The target is a CinA C-terminal domain-containing protein from an unclassified Helicobacter.

Target sequence: MREDLSKIVIEIFKKSNQTLSIAESCTGGLLSYQFTKISGASNVFVGSVVSYQNLAKMKILGVKKELLDLYSPYSNEVIEAMLQGIMNLTDSTFGLATSGLASGSNFRDIKVGDVFIGFKERNKDSIIIKKEFKGSREEVQLSASNVAIELLYNNIDKKY

Starting nanobody, with each chain numbered sequentially: QVQLQESGGGLVQPGGSLRLSCAASGSSIRSYDVGWYRQAPGKQREPVAISSISGRAAYAEPVKGRFTISRDNAQNKVYLQMNSLKPEDTAVYYCWLYLQRRPTESWGQGTQVTVSS

This is the structural model for those sequences.
């Protein structure tokens, strides 16, 4: 029985001496919680930042203001910068990032329910996807978290 | 460290065109966000155009549709094609490279663009 992908990732990373850090925005800490709720997570999960406002993305993660201004917070470019930022802070070998609109009003060409999700392995090109989720704020947050975990699971070596 | 040398600035009449060039040395620009900023007298330096490491371009609103940024990773060069120039485009234009993984900014010395009759 496969109960929880985050638990499987933790076991794989423990055996391969890999580490994970997470930069969240719209998921609000929910994505990070999916790892920290697992016994033994401290061997793998280094930490996370919830960069909810643009100021936090700039001050904590080092995201350039001009990327936020010209590309918007909801873009491949900002996700890339968030991934680089969290992995620079923690020296983790892997990273995840989320940014999007869980509720409220549309922003430019980004609609409510749109979430950008990024995955990075150190020294490799990032994988960044955009998903269009339906439902309440909380449903969007959970769906985005689940997709982020799936993205990580699908792109790591599973020989453990 | 990467070094940047701009060229292509000058005096041009309204409605005219210029092409700015930025030659980079010391490192490949492939891993950089690249861009152009400008600073008019008495104003703060502001972004004009960025080309991300994926090559996707974005522009400040006053220049959309008139300016085009491009990059040549093989020749280590960044360009800004400026069309339909207006007097309000008068500024010193700076080449900018940003390496997110360090992070590190690199700036050129600037090239003057003057749009005047």
């Amino acid at each position: 029985m496969r109960e929880d992908l985050s638990k499987i990732v933790i076991e794989i990373f423990k055996k391969s001496n890999q580490t994970l850090s997470i930069a969240e925005s719209c998921t609000g800490g929910l994505l990070s919680y999916q790892f920290t709720k697992i016994s033994g997570a401290s061997n793998v999960f280094v930490g996370s930042v919830v960069s909810y406002q643009n100021l936090a993305k700039m001050k904590i993660l080092g995201v350039k203001k001009e990327l936020l201004d010209l590309y918007s917070p909801y873009s491949n470019e900002v996700i890339e910068a968030m991934l680089q930022g969290i992995m620079n802070l923690t020296d983790s070998t892997f990273g995840l990032a989320t940014s999007g609109l869980a509720s409220g009003s549309n922003f430019r060409d980004i609609k409510v329910g749109d979430v950008f999700i990024g995955f990075k392995e150190r020294n490799k090109d990032s994988i960044i996807i955009k998903k269009e989720f339906k439902g309440s704020r909380e449903e969007v947050q959970l769906s985005a978290s689940n997709v982020a975990i799936e993205l990580l699971y699908n792109n790591i070596d599973k020989k453990y | 460290q990467v070094q940047l040398q701009e060229s292509g600035g000058g005096l041009v009449q309204p409605g005219g065109s210029l092409r700015l060039s930025c030659a980079a040395s010391g490192s490949s620009i492939r891993s950089y966000d690249v861009g152009w900023y400008r600073q008019a007298p008495g104003k703060q330096r502001e972004p004009v155009a960025i080309s991300s490491i994926s090559g996707r371009a974005a522009y400040a609103e006053p220049v959309k549709g008139r300016f085009t940024i491009s990059r040549d990773n093989a020749q280590n060069k960044v360009y800004l094609q400026m069309n339909s120039l207006k007097p309000e485009d008068t500024a010193v234009y700076y080449c900018w490279l940003y390496l997110q993984r360090r992070p590190t900014e690199s700036w050129g010395q600037g090239t003057q663009v003057t749009v005047s009759s």

All structures and binding outcomes here are computed predictions, not measurements.

## Trial 1

What does R56K+P103L do to the starting nanobody?

Predicted binding is weaker, and the starting design stays. In CDR2, Lys56 still meets target Tyr71 and Glu77 but lacks arginine's salt bridge to Glu77. In CDR3, Leu103 gains contact with target Gly62, while the loop's backbone hydrogen bonds to target Asn88 disappear. Either loss could be responsible.

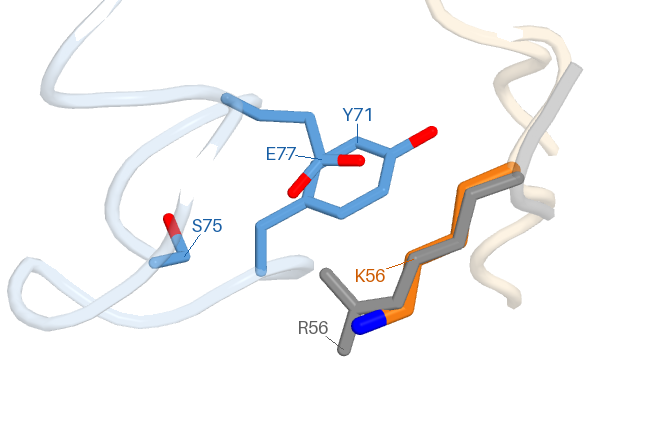
R56K is shown with the old side chain gray, the new one orange, and target Tyr71, Ser75 and Glu77 blue. Dashes in these pictures mark polar contacts in a single prediction; only those that persist from model to model count as bonds in the text.

## Trial 2

How does S28D+Q100L fare?

The predicted effect is positive, and both replacements are carried forward. Leu100 in CDR3 gives up glutamine's hydrogen bonds but lies against target Glu80 as well as Ala81 and Gln84. A nonpolar side chain may suit the carbon atoms exposed along this helix. Binder position 28 has no lasting contact before or after, making Leu100 the likelier contributor, though neither is tested alone.

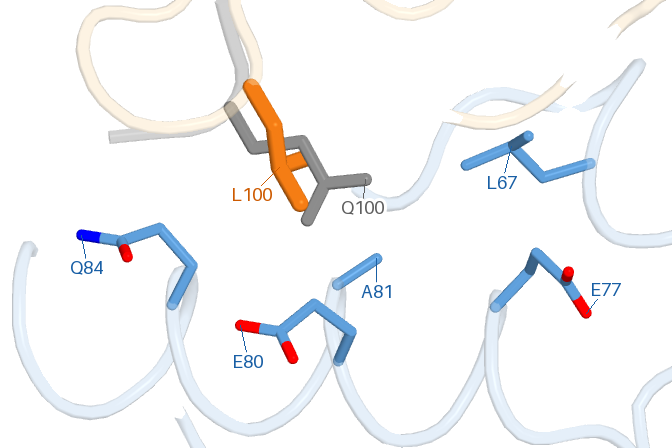
Q100L appears with target Glu80, Ala81 and Gln84.

## Trial 3

What follows from R56V+E105Q?

Predicted binding is much weaker, so the pair is dropped. In the best design so far, binder Arg56 forms a salt bridge with target Glu77, and binder Glu105 with target Lys64. Neutral replacements cannot supply these charge pairs, a plausible cause, but the variant cannot be placed reliably on the target.

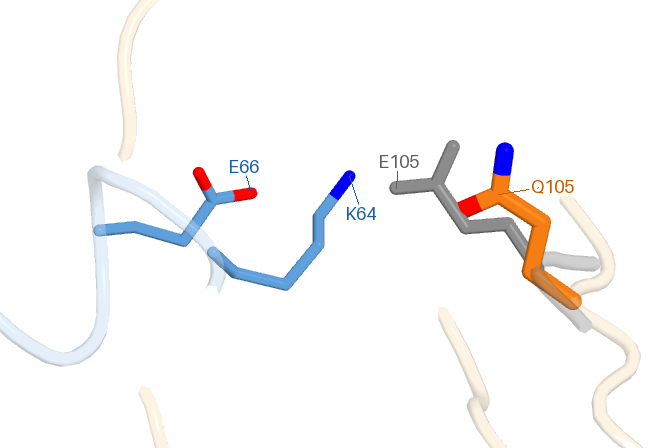
E105Q is overlaid on the earlier design's pose, beside target Lys64 and Glu66.

## Trial 4

How does CDR3 respond to Y98E+R101L?

The predicted effect is strongly negative, and neither replacement stays. Beforehand, binder Tyr98 rests against target Lys64, and the Arg101 backbone hydrogen-bonds to target Asn88. The variant's contacts are uncertain. Losing the aromatic ring may hurt, as may making the loop more negative near a glutamate-rich surface.

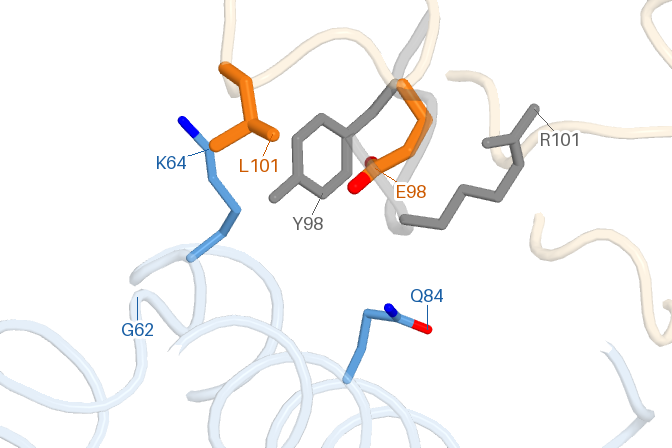
Y98E+R101L is superimposed on the earlier pose, with target Gly62, Lys64 and Gln84.

## Trial 5

What happens with R102S+E105G, also in CDR3?

This pair gives far weaker predicted binding and is discarded. Binder Arg102 only grazes target Asn88, whereas Glu105 pairs with target Lys64. No dependable bound arrangement emerges, but glycine removes that charge and may loosen the loop. Trial 3 also points to Glu105, without isolating it either.

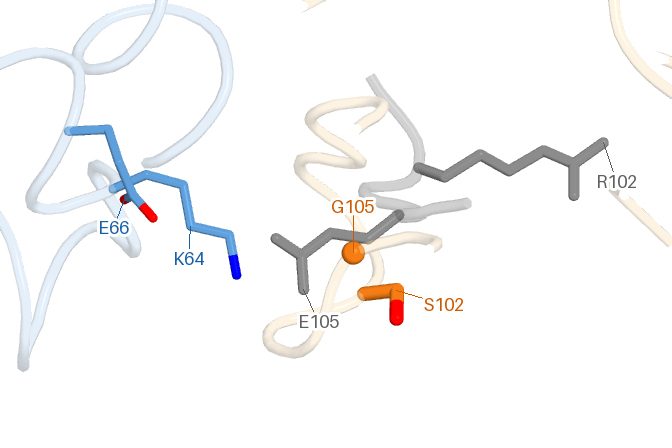
R102S+E105G is drawn with target Lys64 and Glu66.

## Trial 6

What is the effect of I50F in CDR2?

Predicted binding is much weaker, so Ile50 stays. Isoleucine sits against target Glu66, Leu70 and Tyr71, with a backbone hydrogen bond to Tyr71. Phenylalanine also reaches target Leu67 but loses that bond. The ring is probably too bulky to let the surfaces settle together, despite its wider reach.

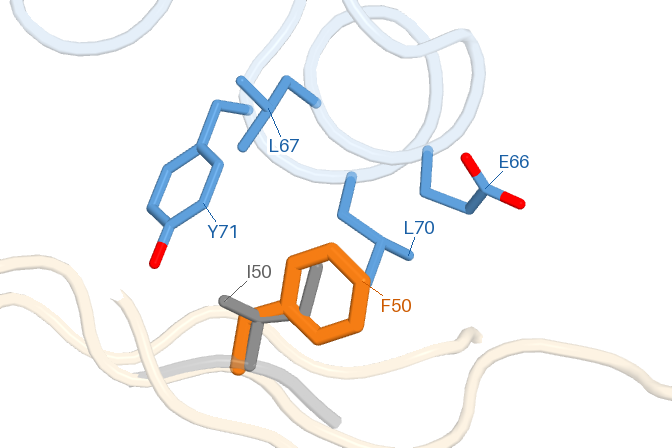
I50F is shown among target Glu66, Leu67, Leu70 and Tyr71.

## Trial 7

How does D33Y in CDR1 compare?

Predicted binding is stronger, making this the best design so far. Asp33 hardly reaches target Leu67, while Tyr33 presses against both Leu67 and target Glu77. The gain likely comes from covering nonpolar surface, removing a negative charge near an acidic helix, or both.

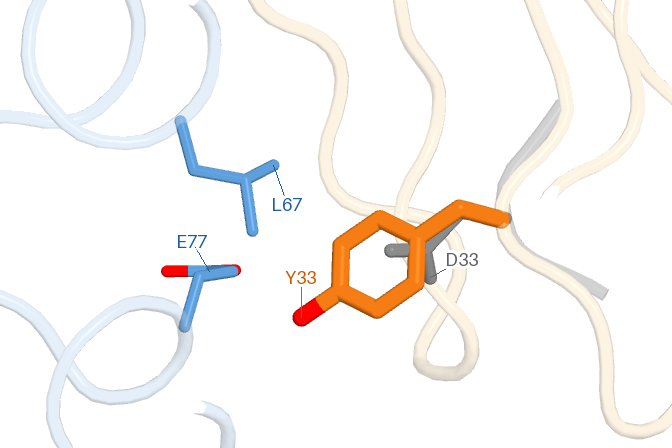
D33Y appears beside target Leu67 and Glu77.

## Trial 8

What does L100F do in CDR3?

Its predicted effect is negative, and Leu100 is retained. Phenylalanine keeps leucine's contacts with target Glu80, Ala81 and Gln84 and adds Leu67. However, neighboring binder Arg101 loses its contact with Gln84 and its backbone hydrogen bond to target Asn88, suggesting that the ring displaces the loop.

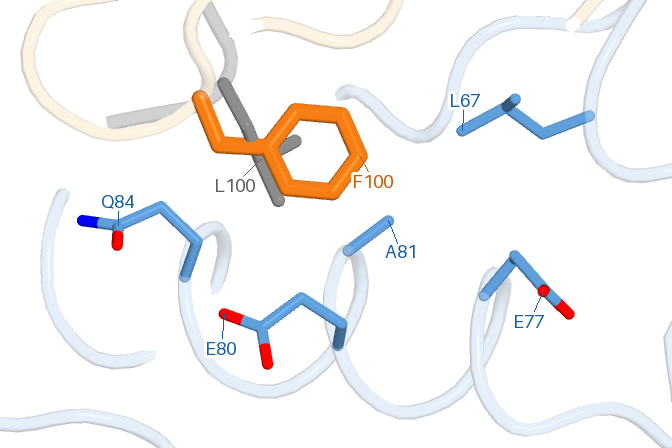
L100F is drawn with target Leu67, Glu80, Ala81 and Gln84.

## Trial 9

Which way does I53R+P103Q move the prediction?

The predicted effect is positive, and both replacements are kept. In CDR2, Ile53 has no consistent partner, but Arg53 forms a salt bridge with target Glu80. In CDR3, Pro103 merely brushes target Asn88, whereas Gln103 hydrogen-bonds to it and to the backbone of target Leu61. Binder Tyr33 also gains a hydrogen bond to Glu80, though Ser52 loses its bond to target Glu77. Either replacement could account for the benefit.

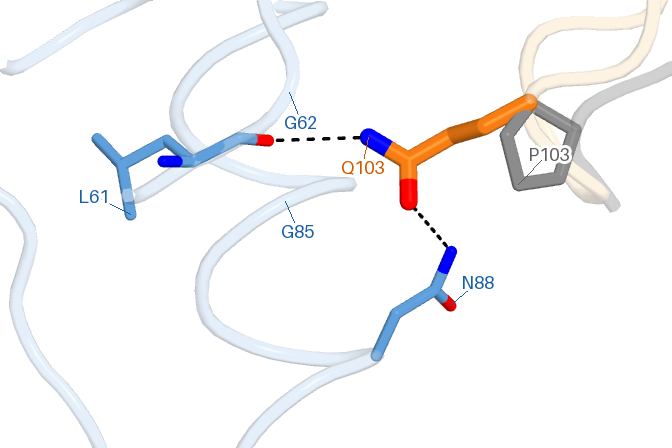
P103Q is shown with target Leu61, Gly62, Gly85 and Asn88.

## Trial 10

What comes of I50V?

Predicted binding is about the same, and Ile50 remains. The shorter valine loses target Glu66 but keeps Leu70, Tyr71 and the backbone hydrogen bond to Tyr71. This CDR2 position seems able to spare the contact with Glu66.

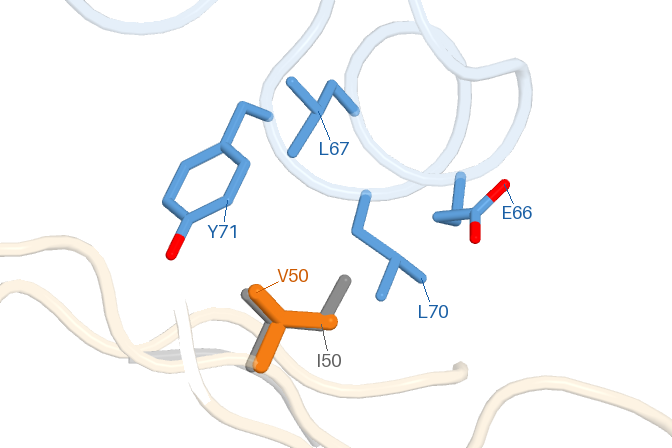
I50V appears among target Glu66, Leu67, Leu70 and Tyr71.

## Trial 11

How does the design take A58S+W96F?

Weaker predicted binding rules the pair out. In CDR2, Ser58 keeps alanine's contacts with target Leu70 and Tyr71 and adds a hydrogen bond to the Leu70 backbone, but binder Ile50 loses its bond to Tyr71. In CDR3, Phe96 loses tryptophan's faint contact with target Glu66. The new bond may not repay the disturbance nearby, although either replacement could be at fault.

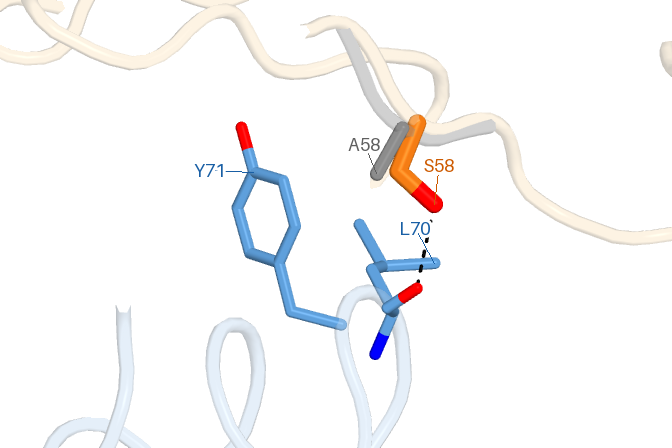
A58S is drawn beside target Leu70 and Tyr71.

## Trial 12

What does A57T bring to CDR2?

The predicted effect is neutral, and Ala57 stays. Alanine and threonine alike only skim target Tyr71, so the added hydroxyl and methyl groups apparently find little to engage.

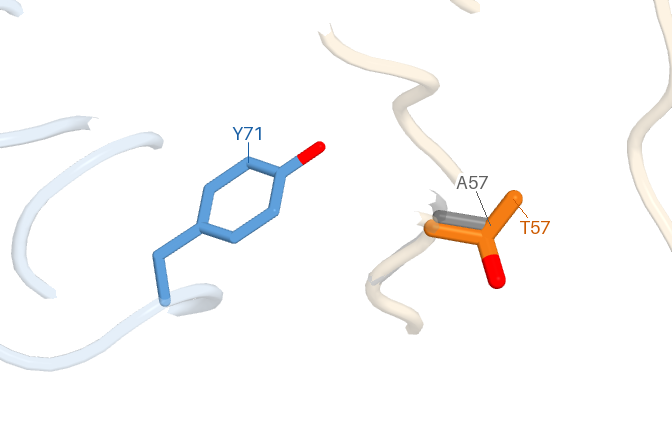
A57T is shown near target Tyr71.

## Trial 13

What is the outcome of A58F+R101N?

Predicted binding is far weaker, and both are set aside. Binder position 58 still touches target Leu70 and Tyr71, and position 101 keeps its backbone hydrogen bond to target Asn88. Binder Pro47 loses contact with Leu70, as does Tyr33 its packing against target Glu80. Crowding by Phe58 is possible, but the contacts do not explain so large a drop.

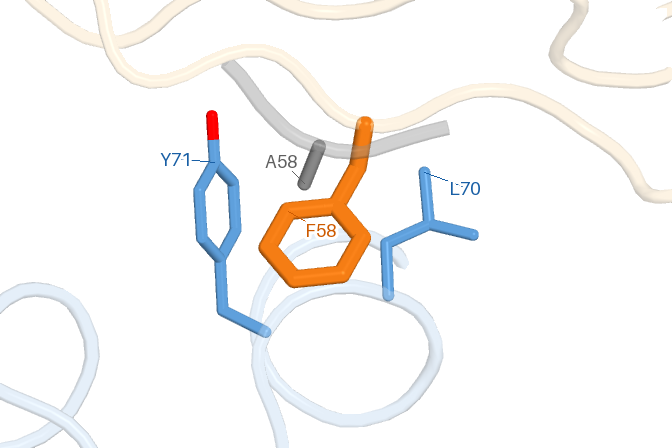
A58F appears with target Leu70 and Tyr71.

## Trial 14

How does Y33Q fare in CDR1?

The predicted effect is negative, so tyrosine stays. Glutamine still touches target Leu67 but loses the contacts with target Glu77 and Glu80, including the hydrogen bond to Glu80. Since both side chains are neutral, tyrosine's value seems to go beyond removing the original aspartate's charge.

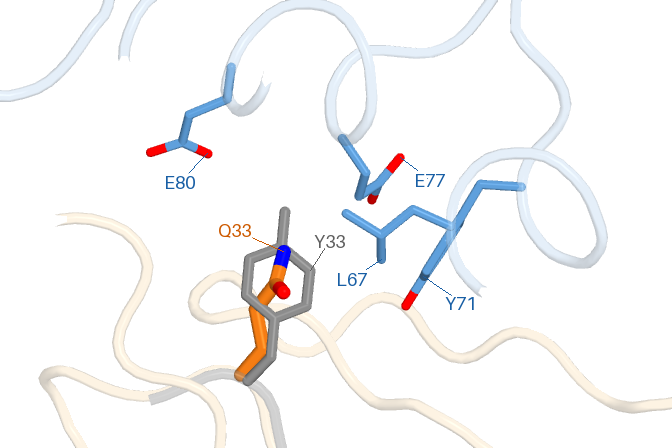
Y33Q is drawn with target Leu67, Tyr71, Glu77 and Glu80.

## Trial 15

What results from S51Y+R101V?

Predicted binding is essentially unchanged, and neither is adopted. Position 51 in CDR2 stays at the fringe of target Tyr71. Val101 in CDR3 touches target Gln84 and preserves the hydrogen bond to target Asn88. That bond uses the binder's backbone, which may explain why arginine is dispensable here.

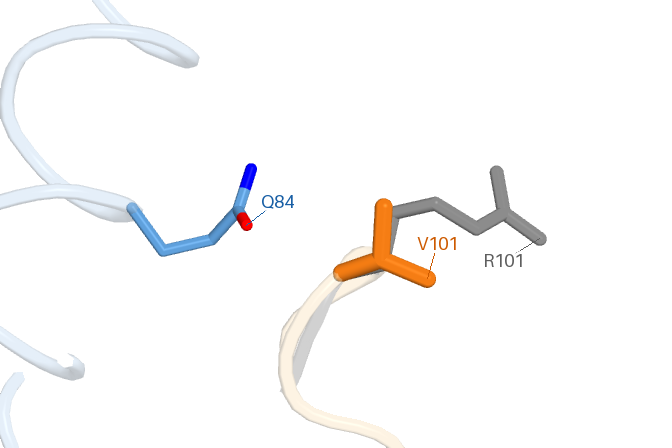
R101V is shown beside target Gln84.

## Trial 16

What does Y98A+L100P do to CDR3?

Its predicted effect is strongly negative, and the pair is rejected. Alanine removes the ring that lies against target Lys64. Proline replaces the leucine facing target Glu80, Ala81 and Gln84 and constrains the backbone. Either could unseat the loop, though the variant's placement is too uncertain to tell.

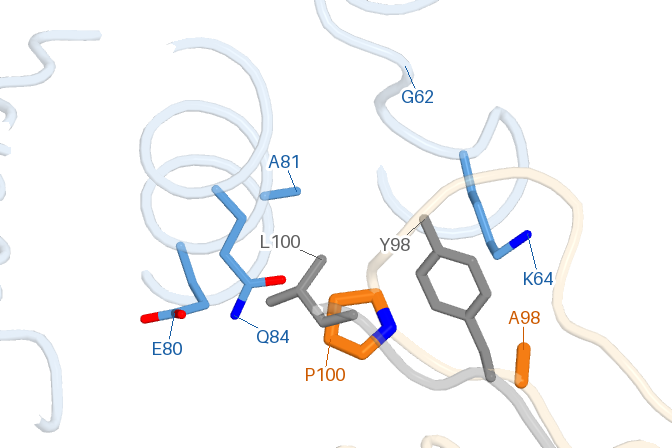
Y98A+L100P appears with target Lys64, Glu80, Ala81 and Gln84.

## Trial 17

How does A57P+L100F compare with the best design so far?

Predicted binding is weaker, so neither is kept. Pro57, like alanine, scarcely meets target Tyr71. Phe100 again reaches target Leu67, while binder Tyr33 stops packing against target Glu80. Together with trial 8, this suggests the ring disturbs its neighbors, though proline may contribute.

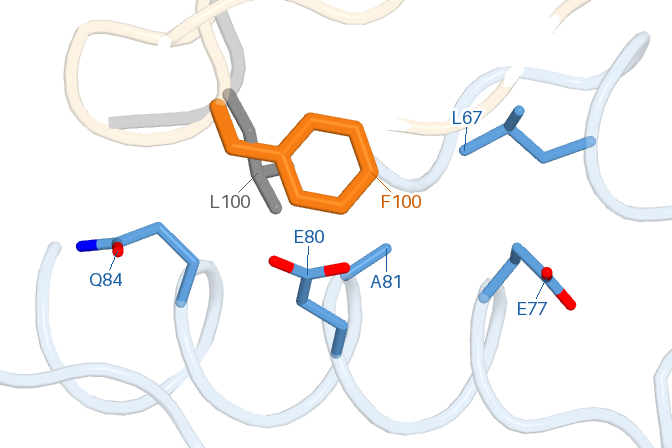
L100F is shown among target Leu67, Glu77, Glu80, Ala81 and Gln84.

## Trial 18

What happens with I50L?

Predicted binding holds about level, and Ile50 stays. Leucine reproduces the contacts with target Glu66, Leu70 and Tyr71, including the backbone hydrogen bond. This patch appears to accept aliphatic side chains however they branch.

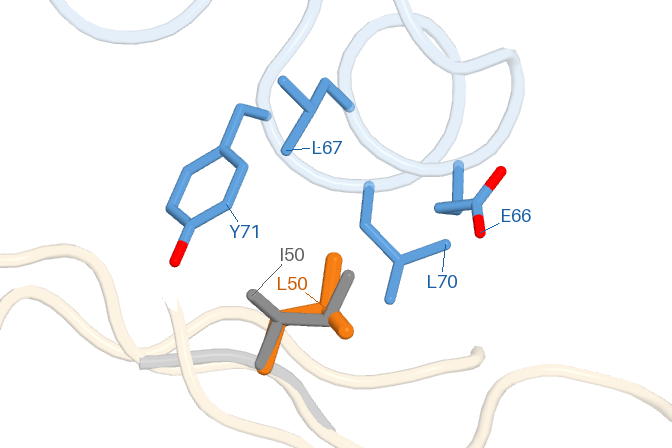
I50L is drawn with target Glu66, Leu67, Leu70 and Tyr71.

## What this target wants

The best design overall comes from trial 9 and carries S28D+D33Y+I53R+Q100L+P103Q. Its predicted binding is far stronger than the starting nanobody's, and its interface is modelled with confidence.

Final sequence: QVQLQESGGGLVQPGGSLRLSCAASGSDIRSYYVGWYRQAPGKQREPVAISSRSGRAAYAEPVKGRFTISRDNAQNKVYLQMNSLKPEDTAVYYCWLYLLRRQTESWGQGTQVTVSS

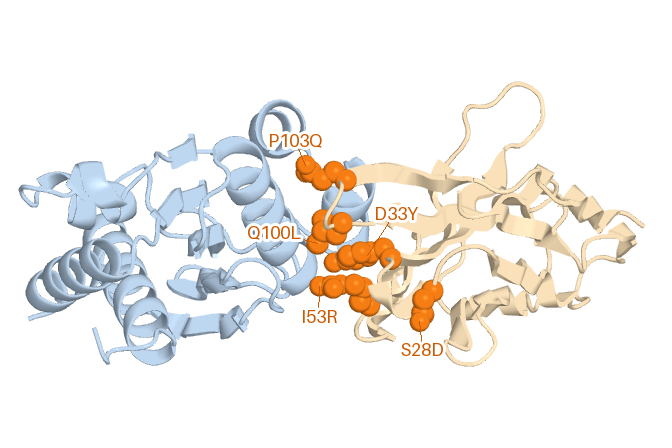
The final complex shows the target in pale blue and the binder in pale orange, with side chains that differ from the start as orange spheres.

Facing target Glu77 and Glu80, the predictions favor tyrosine at binder position 33 and arginines at 53 and 56. Against target Leu70 and Tyr71, they favor isoleucine, leucine or valine at 50 and a small alanine at 58. Binder Tyr37, Pro47 and Ser52 also contact the target but are never varied.

In CDR3, the favored pattern is Leu100 along the target helix bearing Ala81, Gln103 hydrogen-bonding to target Leu61 and Asn88, and aromatic Tyr98 and acidic Glu105 meeting target Lys64. Binder positions 51, 57 and 101 tolerate some change.

The predictions disfavor phenylalanine at 50, 100 and possibly 58, as well as removing the salt bridges or the Tyr98 ring. These preferences are clearest at positions 33, 50 and 100, where single replacements isolate the effect, and more tentative where they rest on pairs.